# Editing a minibinder against a Sphaerobacter HPF/RaiA protein

An arginine stood midway along a helix of the target, offering a long aliphatic stem to pack against and a charged tip to pair with. The target was an HPF/RaiA family ribosome-associated protein from Sphaerobacter, and its partner was a 72-residue minibinder.

Target sequence: MRIHSNNPDLLTTALHATLAREAALLTHRLRGALQDPPLIDVTLTHRPDREDYTVHLLLRLEDRDLTATGEGSTPGVAIRDAFDALADAITPCIVARRRPAHVSTAESRS

Starting binder: MITKEEFEKKLKEFYEEAKKTGDYEKQLYELGDFFDKEYWKNRSKFSKQEQKEMESARVEYYDKLSEPILAQ

Predicted complex (target, then binder):
Amino acid sequence: MRIHSNNPDLLTTALHATLAREAALLTHRLRGALQDPPLIDVTLTHRPDREDYTVHLLLRLEDRDLTATGEGSTPGVAIRDAFDALADAITPCIVARRRPAHVSTAESRS
Amino acid sequence: MITKEEFEKKLKEFYEEAKKTGDYEKQLYELGDFFDKEYWKNRSKFSKQEQKEMESARVEYYDKLSEPILAQ
């Protein structure tokens, strides 16, 4: 995991731990769909005039890259929002890759 | 403003509540929100030593809350 910010003072031990924990929870939730460990690049941006944080996530998969963005009034809210958006972005990719027999028109079996 | 001692007590309370209810994910979220609102907002008002200790405590309890989730 690589982490960048326009304000390096935001790159605390607690922030690193939060990002690592979110990545682990995402990998656990999507077990079988992500490789170990997932390749996630993080960019944390602070807009000091608005007390606003943006988190951009780039997830590198074997066949594509996925991005997600989250926002919040604190880094933690922005991180949570970004990881929720990433999970939503991954879900269709997993479903499209693996379609059990319930969805195939010719091969559907219950 | 929350003190370091009150902050650390609250972190322990999130973990104890999770053990009591079994809802570790809820308490993980609540702890994260609490940290951002009470610690992060006031970060510059704590000494460097307090910042180190409070951030270490937050890491400790985040790990304790996430372990049962990751074990499922």
């Amino acid at each position: 995991m690589r982490i960048h910010s326009n304000n390096p003072d935001l790159l605390t031990t607690a922030l690193h731990a939060t990002l690592a924990r979110e990545a682990a929870l995402l990998t656990h939730r999507l077990r079988g769909a992500l490789q170990d460990p997932p390749l996630i690049d993080v960019t944390l941006t602070h807009r000091p005039d608005r007390e606003d944080y943006t988190v951009h996530l780039l997830l590198r998969l074997e066949d594509r890259d996925l991005t997600a963005t989250g926002e919040g009034s604190t880094p933690g809210v922005a991180i949570r929002d970004a990881f929720d958006a990433l999970a939503d972005a991954i879900t269709p990719c997993i479903v499209a890759r693996r379609r059990p027999a319930h969805v195939s028109t010719a091969e559907s079996r219950s | 403003m929350i003190t370091k001692e009150e902050f650390e007590k609250k972190l322990k309370e999130f973990y104890e509540e999770a053990k009591k209810t079994g809802d570790y994910e809820k308490q993980l979220y609540e702890l994260g929100d609490f940290f951002d609102k009470e610690y992060w907002k006031n970060r510059s008002k704590f000494s460097k030593q307090e910042q180190k200790e409070m951030e270490s405590a937050r890491v400790e309890y985040y790990d304790k809350l996430s372990e049962p989730i990751l074990a499922q």

Every structure and every effect on binding here came from computation, not experiment.

That arginine was target Arg21. Binder helix 3 ran past it, from target Ala14 to His28, while binder helix 2 met a second patch spanning target Thr74 to Arg80. Each variant was built on the template, meaning the best design up to that point. Residues below belong to the binder unless marked as the target's.

## Variant 1: aspartate in place of Tyr29, valine in place of Ile69

As a result of the Asp29 and Val69 edits, predicted affinity was lost. In the template, Tyr29 lay against target Arg80, while Ile69 touched target Leu25 and made a backbone hydrogen bond to target His28. Both replacements were smaller, but the variant could not be placed reliably, so the cause stayed open. Neither edit was kept.

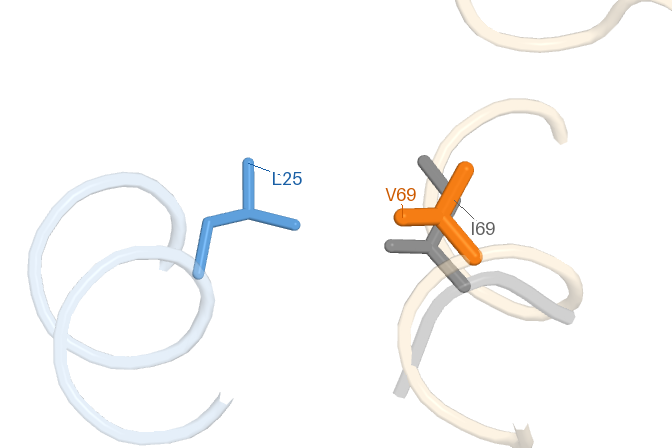
Valine in place of Ile69 beside target Leu25, with the old side chain gray, the new one orange and the target residue blue. Only one of the repeated predictions is pictured each time, with dashes for its possible hydrogen bonds; the description keeps to bonds found in a majority of the models.

## Variant 2: isoleucine in place of Leu70, leucine in place of Gln72

Once Ile70 and Leu72 were in, the binder was predicted to bind more loosely, and the template stood. Leu70 had nestled among target Ala24, Leu25 and His28, and the backbone of the terminal Gln72 had hydrogen-bonded to target Arg31. Isoleucine branches nearer the backbone and may have fitted less well, though no dependable pose emerged to show it.

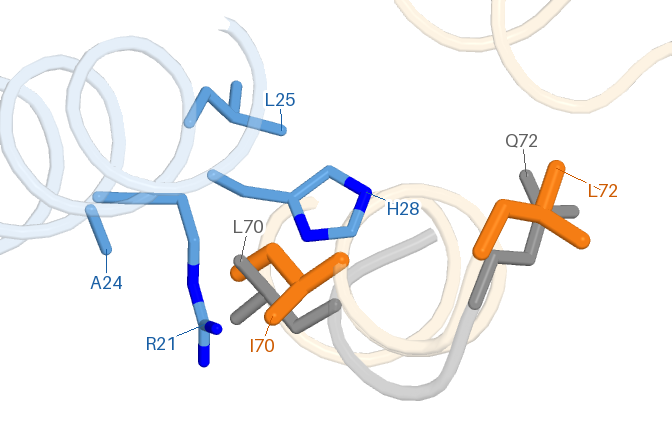
Isoleucine in place of Leu70 and leucine in place of Gln72, with target Arg21, Ala24, Leu25 and His28.

## Variant 3: glutamate in place of Tyr62, isoleucine in place of Leu70

Given Glu62 and Ile70, the variant was expected to fall short of the template in binding, and it was dropped. Tyr62 had rested against target Arg21. Glutamate could in principle pair with that arginine, but it gave up a broad ring. The docking was uncertain, and this edit could not be separated from Ile70.

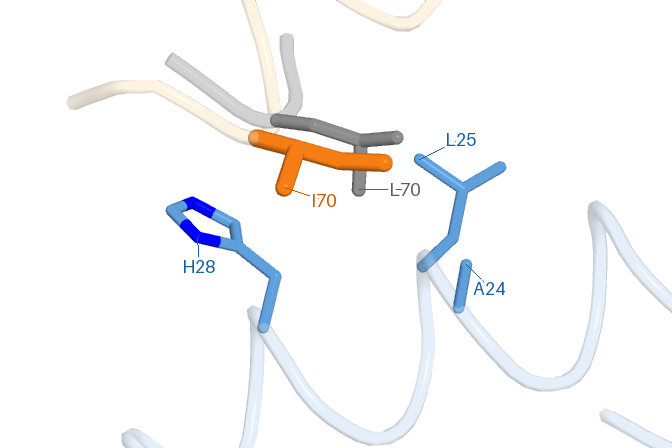
Isoleucine in place of Leu70, with target Ala24, Leu25 and His28.

## Variant 4: aspartate in place of Glu30

The binder was modified through Asp30, and its predicted affinity held steady. Neither acid made lasting contact with the target from this helix 2 position, and the charge was preserved. Lys41 newly touched target Thr74, without evident benefit. The template was unchanged.

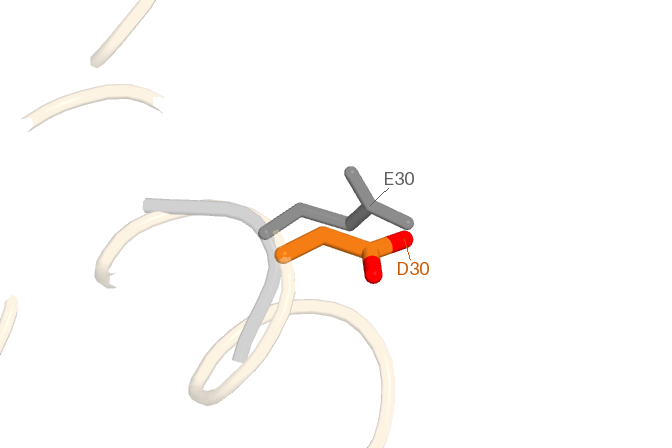
Aspartate in place of Glu30, with no target residue near enough to draw.

## Variant 5: methionine in place of Trp40

As a result of Met40, computed affinity dropped, so tryptophan stayed. From helix 2, Trp40 had covered target Leu10 and Pro75 and hydrogen-bonded to target Tyr53. The variant had no trustworthy pose, but a thin, flexible methionine plausibly could not replace the broad indole surface.

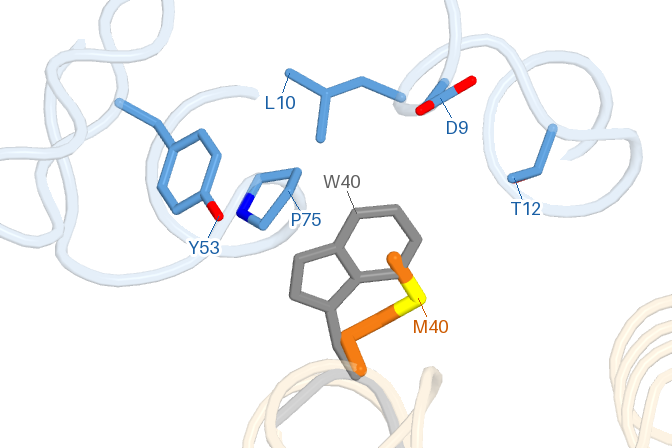
Methionine in place of Trp40, laid onto the template's pose, with target Leu10, Tyr53 and Pro75.

## Variant 6: proline in place of Asp36, phenylalanine in place of Leu70

Once Pro36 and Phe70 were introduced, modelled binding was far looser, and both were discarded. Asp36 had hydrogen-bonded to target Thr74 and the backbone of target Val77. Proline's side chain cannot make those bonds and may have distorted helix 2, while phenylalanine may have crowded the leucine's site. No reliable complex was available to test either idea.

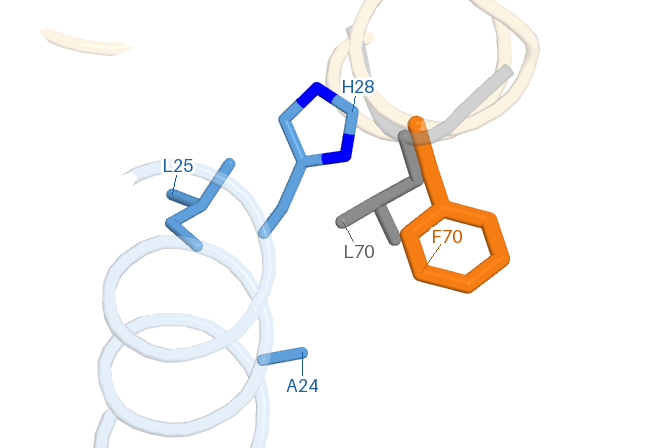
Phenylalanine in place of Leu70, laid onto the template's pose, with target Ala24, Leu25 and His28.

## Variant 7: tyrosine in place of Arg58, aspartate in place of Glu67

Given Tyr58 and Asp67, the variant was expected to surpass the template in binding. On helix 3, Arg58 had leaned on and hydrogen-bonded to target Thr18, whereas tyrosine only grazed target Ala14 and Thr18. Asp67 formed a salt bridge with target Arg21 where Glu67 had made no lasting contact, and Ser66 stopped packing against that arginine. Either the bridge or the ring could have helped. Both edits entered the template.

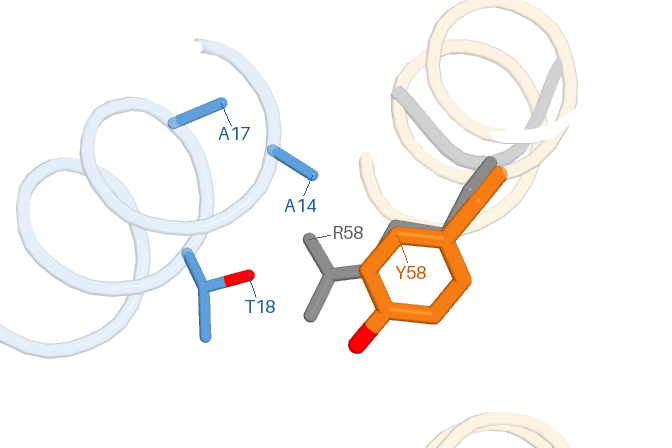
Tyrosine in place of Arg58, with target Ala14, Ala17 and Thr18.

## Variant 8: proline in place of Val59, glutamate in place of Asp67

The binder was altered through Pro59 and Glu67, and its predicted affinity fell. Proline kept valine's contacts with target Ala14 and Ala17, and glutamate kept the bridge to target Arg21. Farther away, Asp36 lost the salt bridge it made to target Arg80 in the template. Proline may have strained helix 3 and shifted the fit. The pair was set aside.

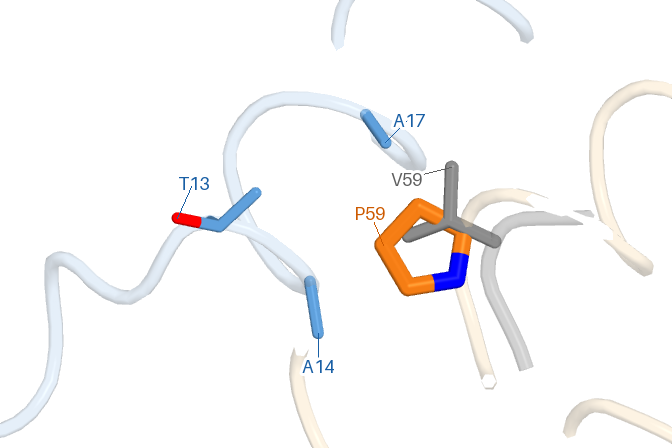
Proline in place of Val59, with target Thr13, Ala14 and Ala17.

## Variant 9: leucine in place of Asp36, threonine in place of Gln72

As a result of Leu36 and Thr72, much predicted affinity was lost, and the template stood. Asp36 had hydrogen-bonded to target Thr74, touched target Gly76 and paired with target Arg80, while Gln72 merely brushed target His28. Losing the carboxylate seemed the likelier cause, though the edits came together and the binding mode was unresolved.

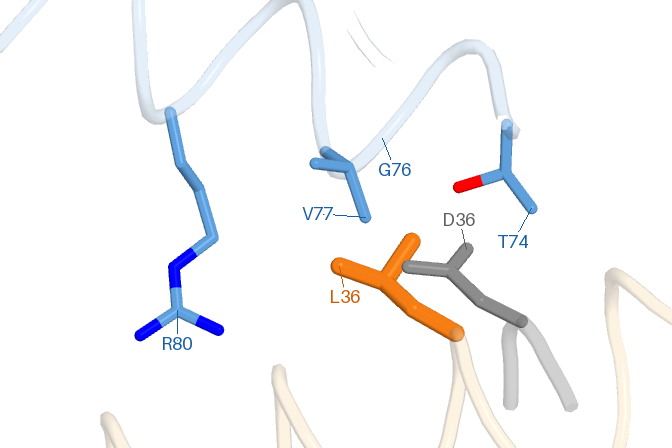
Leucine in place of Asp36, with target Thr74, Gly76, Val77 and Arg80.

## Variant 10: isoleucine in place of Glu55, glutamine in place of Leu70

Once Ile55 and Gln70 were in, the binder was predicted to hold the target far more loosely. Glu55 had sat against target Ala14, and Leu70 against target Ala24, Leu25 and His28. The edits thus touched both ends of the helix 3 interface, one putting a polar amide on a largely nonpolar patch. No convincing pose resulted, and neither was retained.

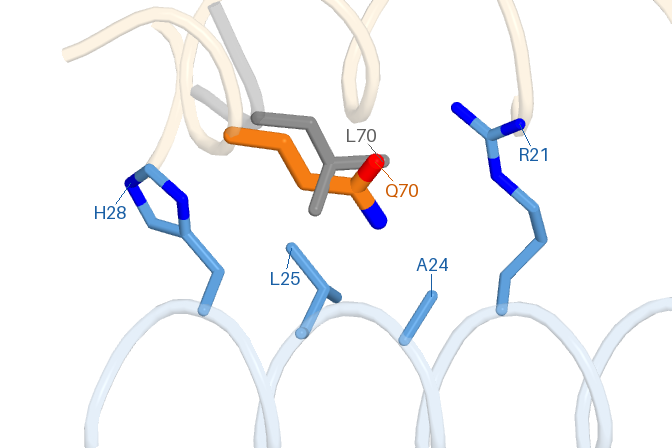
Glutamine in place of Leu70, laid onto the template's pose, with target Arg21, Ala24, Leu25 and His28.

## Variant 11: glutamate in place of Asp36, valine in place of Tyr58

Given Glu36 and Val58, binding was expected to fall far short of the template's, and the variant was dropped. Glutamate kept the charge, but may have been too long for aspartate's niche by target Thr74, Gly76 and Arg80. Valine removed the ring that skimmed target Ala14 and Thr18. With the placement uncertain, either could have been responsible.

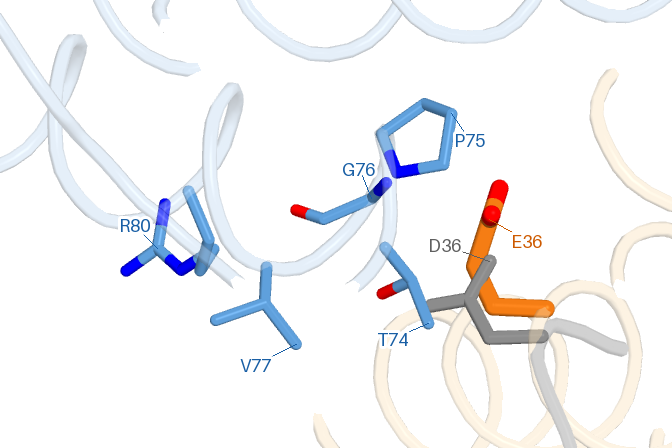
Glutamate in place of Asp36, with target Thr74, Pro75, Gly76, Val77 and Arg80.

## Variant 12: isoleucine in place of Glu55

The binder was modified through Ile55 alone, and its computed affinity fell sharply. Isoleucine kept the contact with target Ala14 and added target Thr13. Tyr58 gained a hydrogen bond to target Thr18, while Val59 left target Ala14. These small shifts did not explain so large a loss, though the start of this target helix may favor an acidic neighbor. Glu55 stayed.

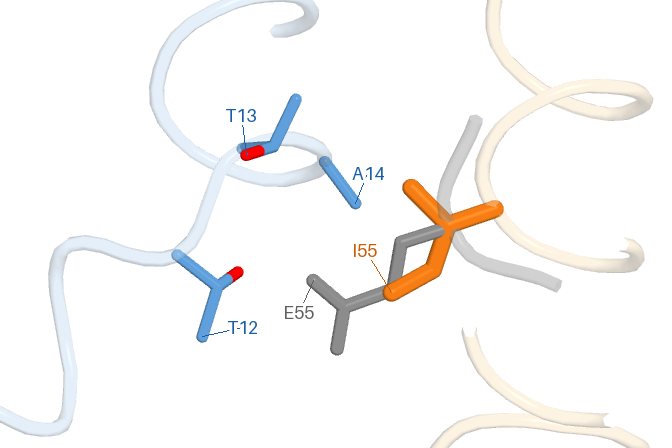
Isoleucine in place of Glu55, with target Thr12, Thr13 and Ala14.

## Variant 13: phenylalanine in place of Trp40, tyrosine in place of Asp67

As a result of Phe40 and Tyr67, predicted affinity declined steeply. Phenylalanine still met target Leu10 and Pro75 but lacked the hydrogen bond to target Tyr53. Tyr67 found no lasting partner, and target Arg21 lost both that salt bridge and a hydrogen bond from Ser66. Tyr58 and Val59 changed contacts as in variant 12. The smaller ring and the less engaged arginine were both plausible costs, and neither edit was kept.

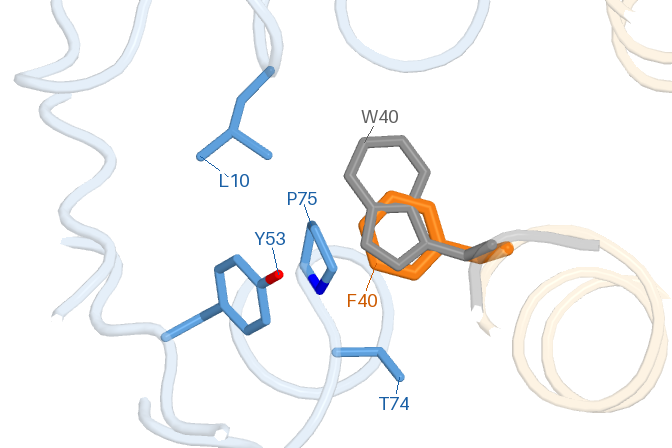
Phenylalanine in place of Trp40, with target Leu10, Tyr53, Thr74 and Pro75.

## Variant 14: glutamate in place of Lys37, glutamate in place of Asp67

Once Glu37 and Glu67 were introduced, the binder was predicted to bind about as before, leaving the template unchanged. Position 37 made no stable target contact with either charge. Glu67 only grazed target Arg21, and Tyr62 left target Thr18. Possibly in compensation, Asp33 paired with target Arg80 and Tyr58 hydrogen-bonded to target Thr18.

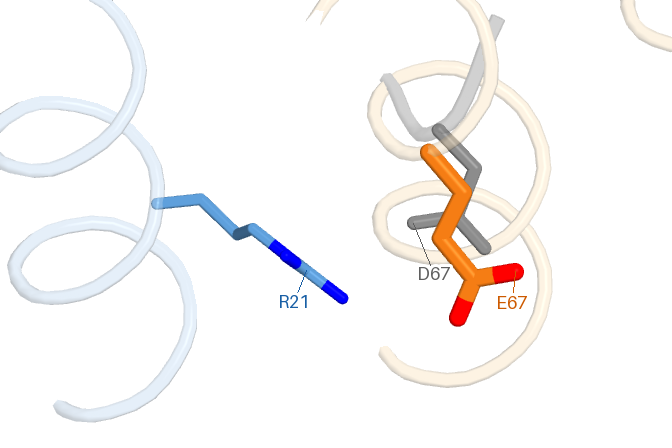
Glutamate in place of Asp67, with target Arg21.

## Variant 15: phenylalanine in place of Leu28, glutamine in place of Tyr29

Given Phe28 and Gln29, the variant was expected to far surpass the template in binding, and it became the new template. On helix 2, phenylalanine settled against target Leu25, which leucine had scarcely reached. Gln29 gave up tyrosine's contact with target Arg80, and Asp33 formed a salt bridge to that arginine. Asp36 also met target Val77, and Lys41 hydrogen-bonded to target Ser73.

Better nonpolar packing and the rearranged polar contacts may both have contributed. Trp40 lost its contacts with target Leu10 and Tyr53, suggesting that those two were dispensable.

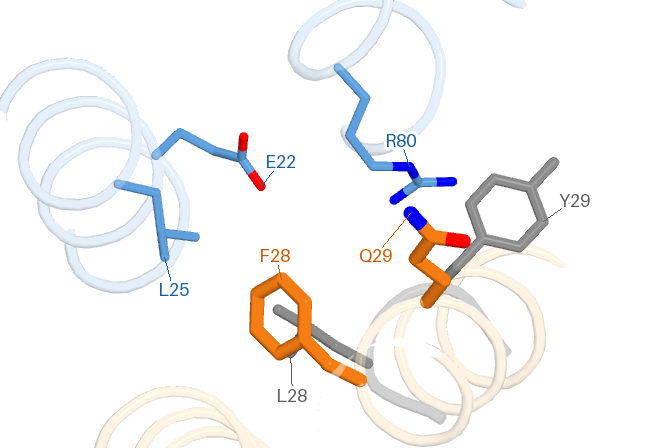
Phenylalanine in place of Leu28 and glutamine in place of Tyr29, with target Glu22, Leu25 and Arg80.

## Variant 16: glutamate in place of Asp33, phenylalanine in place of Ile69

The binder was changed through Glu33 and Phe69, and its modelled affinity fell a long way. Glu33 touched target Arg80 without the salt bridge. Phe69 rested on target His28 but lost the backbone bond to it and the packing against target Leu25. Asp36 lost its hydrogen bond to target Thr74, and Lys41 left target Ser73 and Thr74. New contacts, from Trp40 to target Ala14 and Leu15 and from Tyr62 to the backbone of target Arg21, suggested that the binder had shifted. Both edits were discarded.

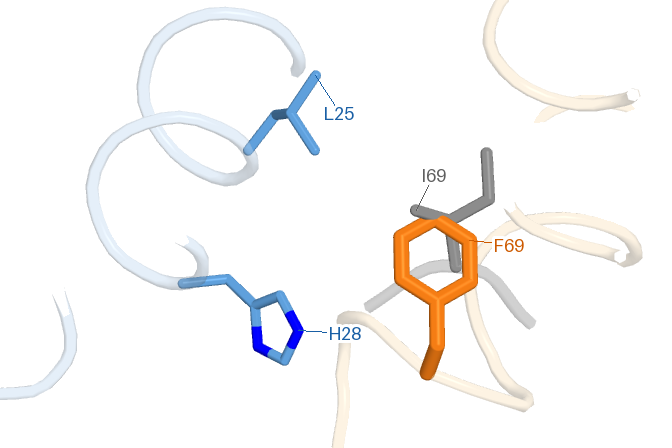
Phenylalanine in place of Ile69, with target Leu25 and His28.

## Variant 17: leucine in place of Glu38

As a result of Leu38, a great deal of predicted affinity was lost, so glutamate stayed. Neither side chain held a target contact. Yet Asp36 lost its hydrogen bond to target Thr74 and its packing against target Val77, and Lys41 lost its bond to target Ser73. The effect appeared indirect, perhaps through the seating of helix 2.

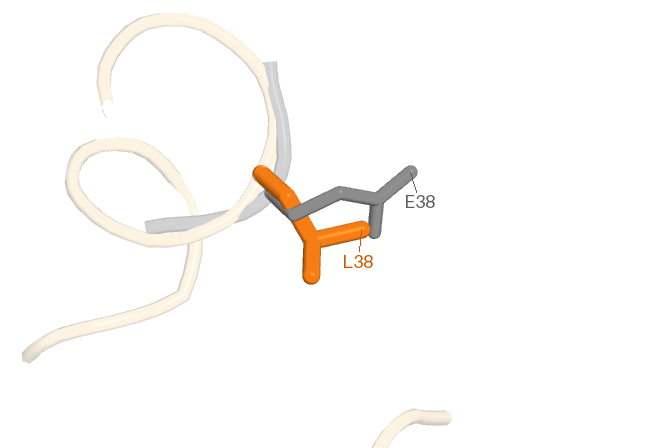
Leucine in place of Glu38, with no target residue near enough to draw.

## Variant 18: phenylalanine in place of Tyr58

Once Phe58 was in, the binder was predicted to bind more tightly, and the edit joined the template. Tyr58 had by then been packing against target Ala14 and hydrogen-bonding to target Thr18. Phenylalanine kept only the packing. Tyr62 gained contact with target Ala17, and Ser66 ceased packing against target Arg21. The hydroxyl's bond may not have repaid the cost of taking a polar group out of water.

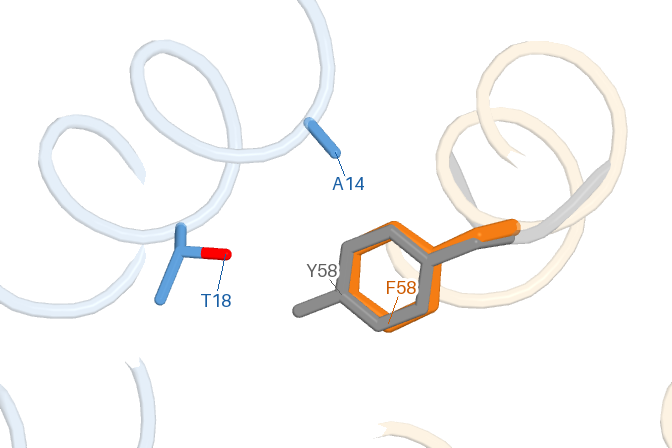
Phenylalanine in place of Tyr58, with target Ala14 and Thr18.

## Variant 19: histidine in place of Leu70

Given His70, the variant was expected to fall far short of the template in binding, and leucine stayed. Leu70 had lain among target Arg21, Ala24, Leu25 and His28, with a backbone hydrogen bond to the last. The variant's pose was unreliable, but this lone edit suggested that a flat, polar ring was a poor substitute there.

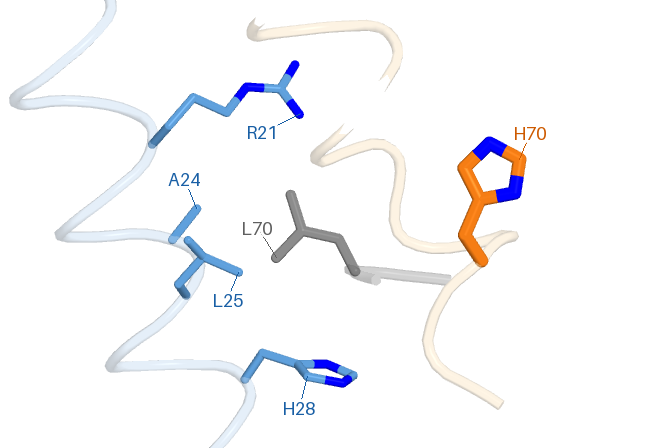
Histidine in place of Leu70, laid onto the template's pose, with target Arg21, Ala24, Leu25 and His28.

## The resulting design

The best design was variant 18, which carried Phe28, Gln29, Phe58 and Asp67. It was predicted to bind far better than the starting binder, with a confidently modelled interface.

Final binder: MITKEEFEKKLKEFYEEAKKTGDYEKQFQELGDFFDKEYWKNRSKFSKQEQKEMESAFVEYYDKLSDPILAQ

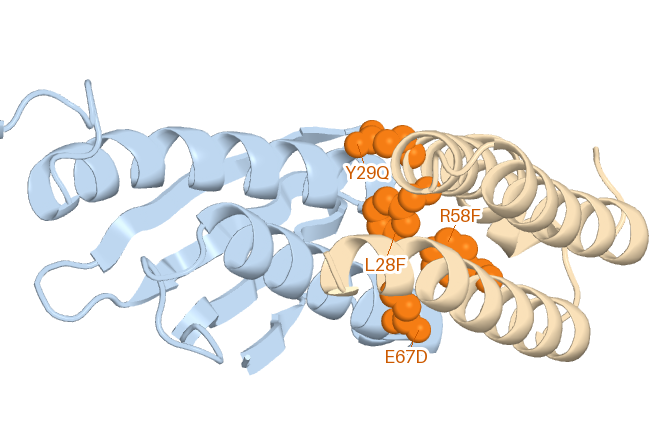
The whole final complex, with the target pale blue, the binder pale orange and side chains that differ from the start as orange spheres.

## What this target wanted from a binder

Along the target helix, the predictions favored closely fitted nonpolar side chains. Phe28, Ile69 and Leu70 gathered around target Leu25, and every variant that replaced Leu70 fared worse. Phe58 covered target Ala14, where a plain ring outperformed tyrosine, and Val59 met target Thr13 and Ala17. Between these patches, target Arg21 took packing from Tyr62, a hydrogen bond from Ser66 and salt bridges from Asp63 and Asp67, although glutamate also seemed tolerable at position 67.

At the second patch, the predictions favored short acids beside a large aromatic. Asp33 and Asp36 paired with target Arg80, Asp36 and Lys41 hydrogen-bonded to target Thr74 and Ser73 respectively, and Trp40 covered target Thr74 and Pro75. Near the start of the target helix, Glu55 hydrogen-bonded to target Thr12 and the backbone of target Ala14. Arg43 and Lys48, never edited, paired with target Asp9.

Single edits argued against methionine at binder position 40, histidine at 70, isoleucine at 55 and leucine at 38, even though the last made no direct contact. Paired edits argued less firmly against prolines within the binding helices and against replacing Asp33, Asp36, Tyr62 or Ile69. Overall, the predictions favored nonpolar cover over target Ala14 and Leu25, with acids kept facing target Arg21 and Arg80.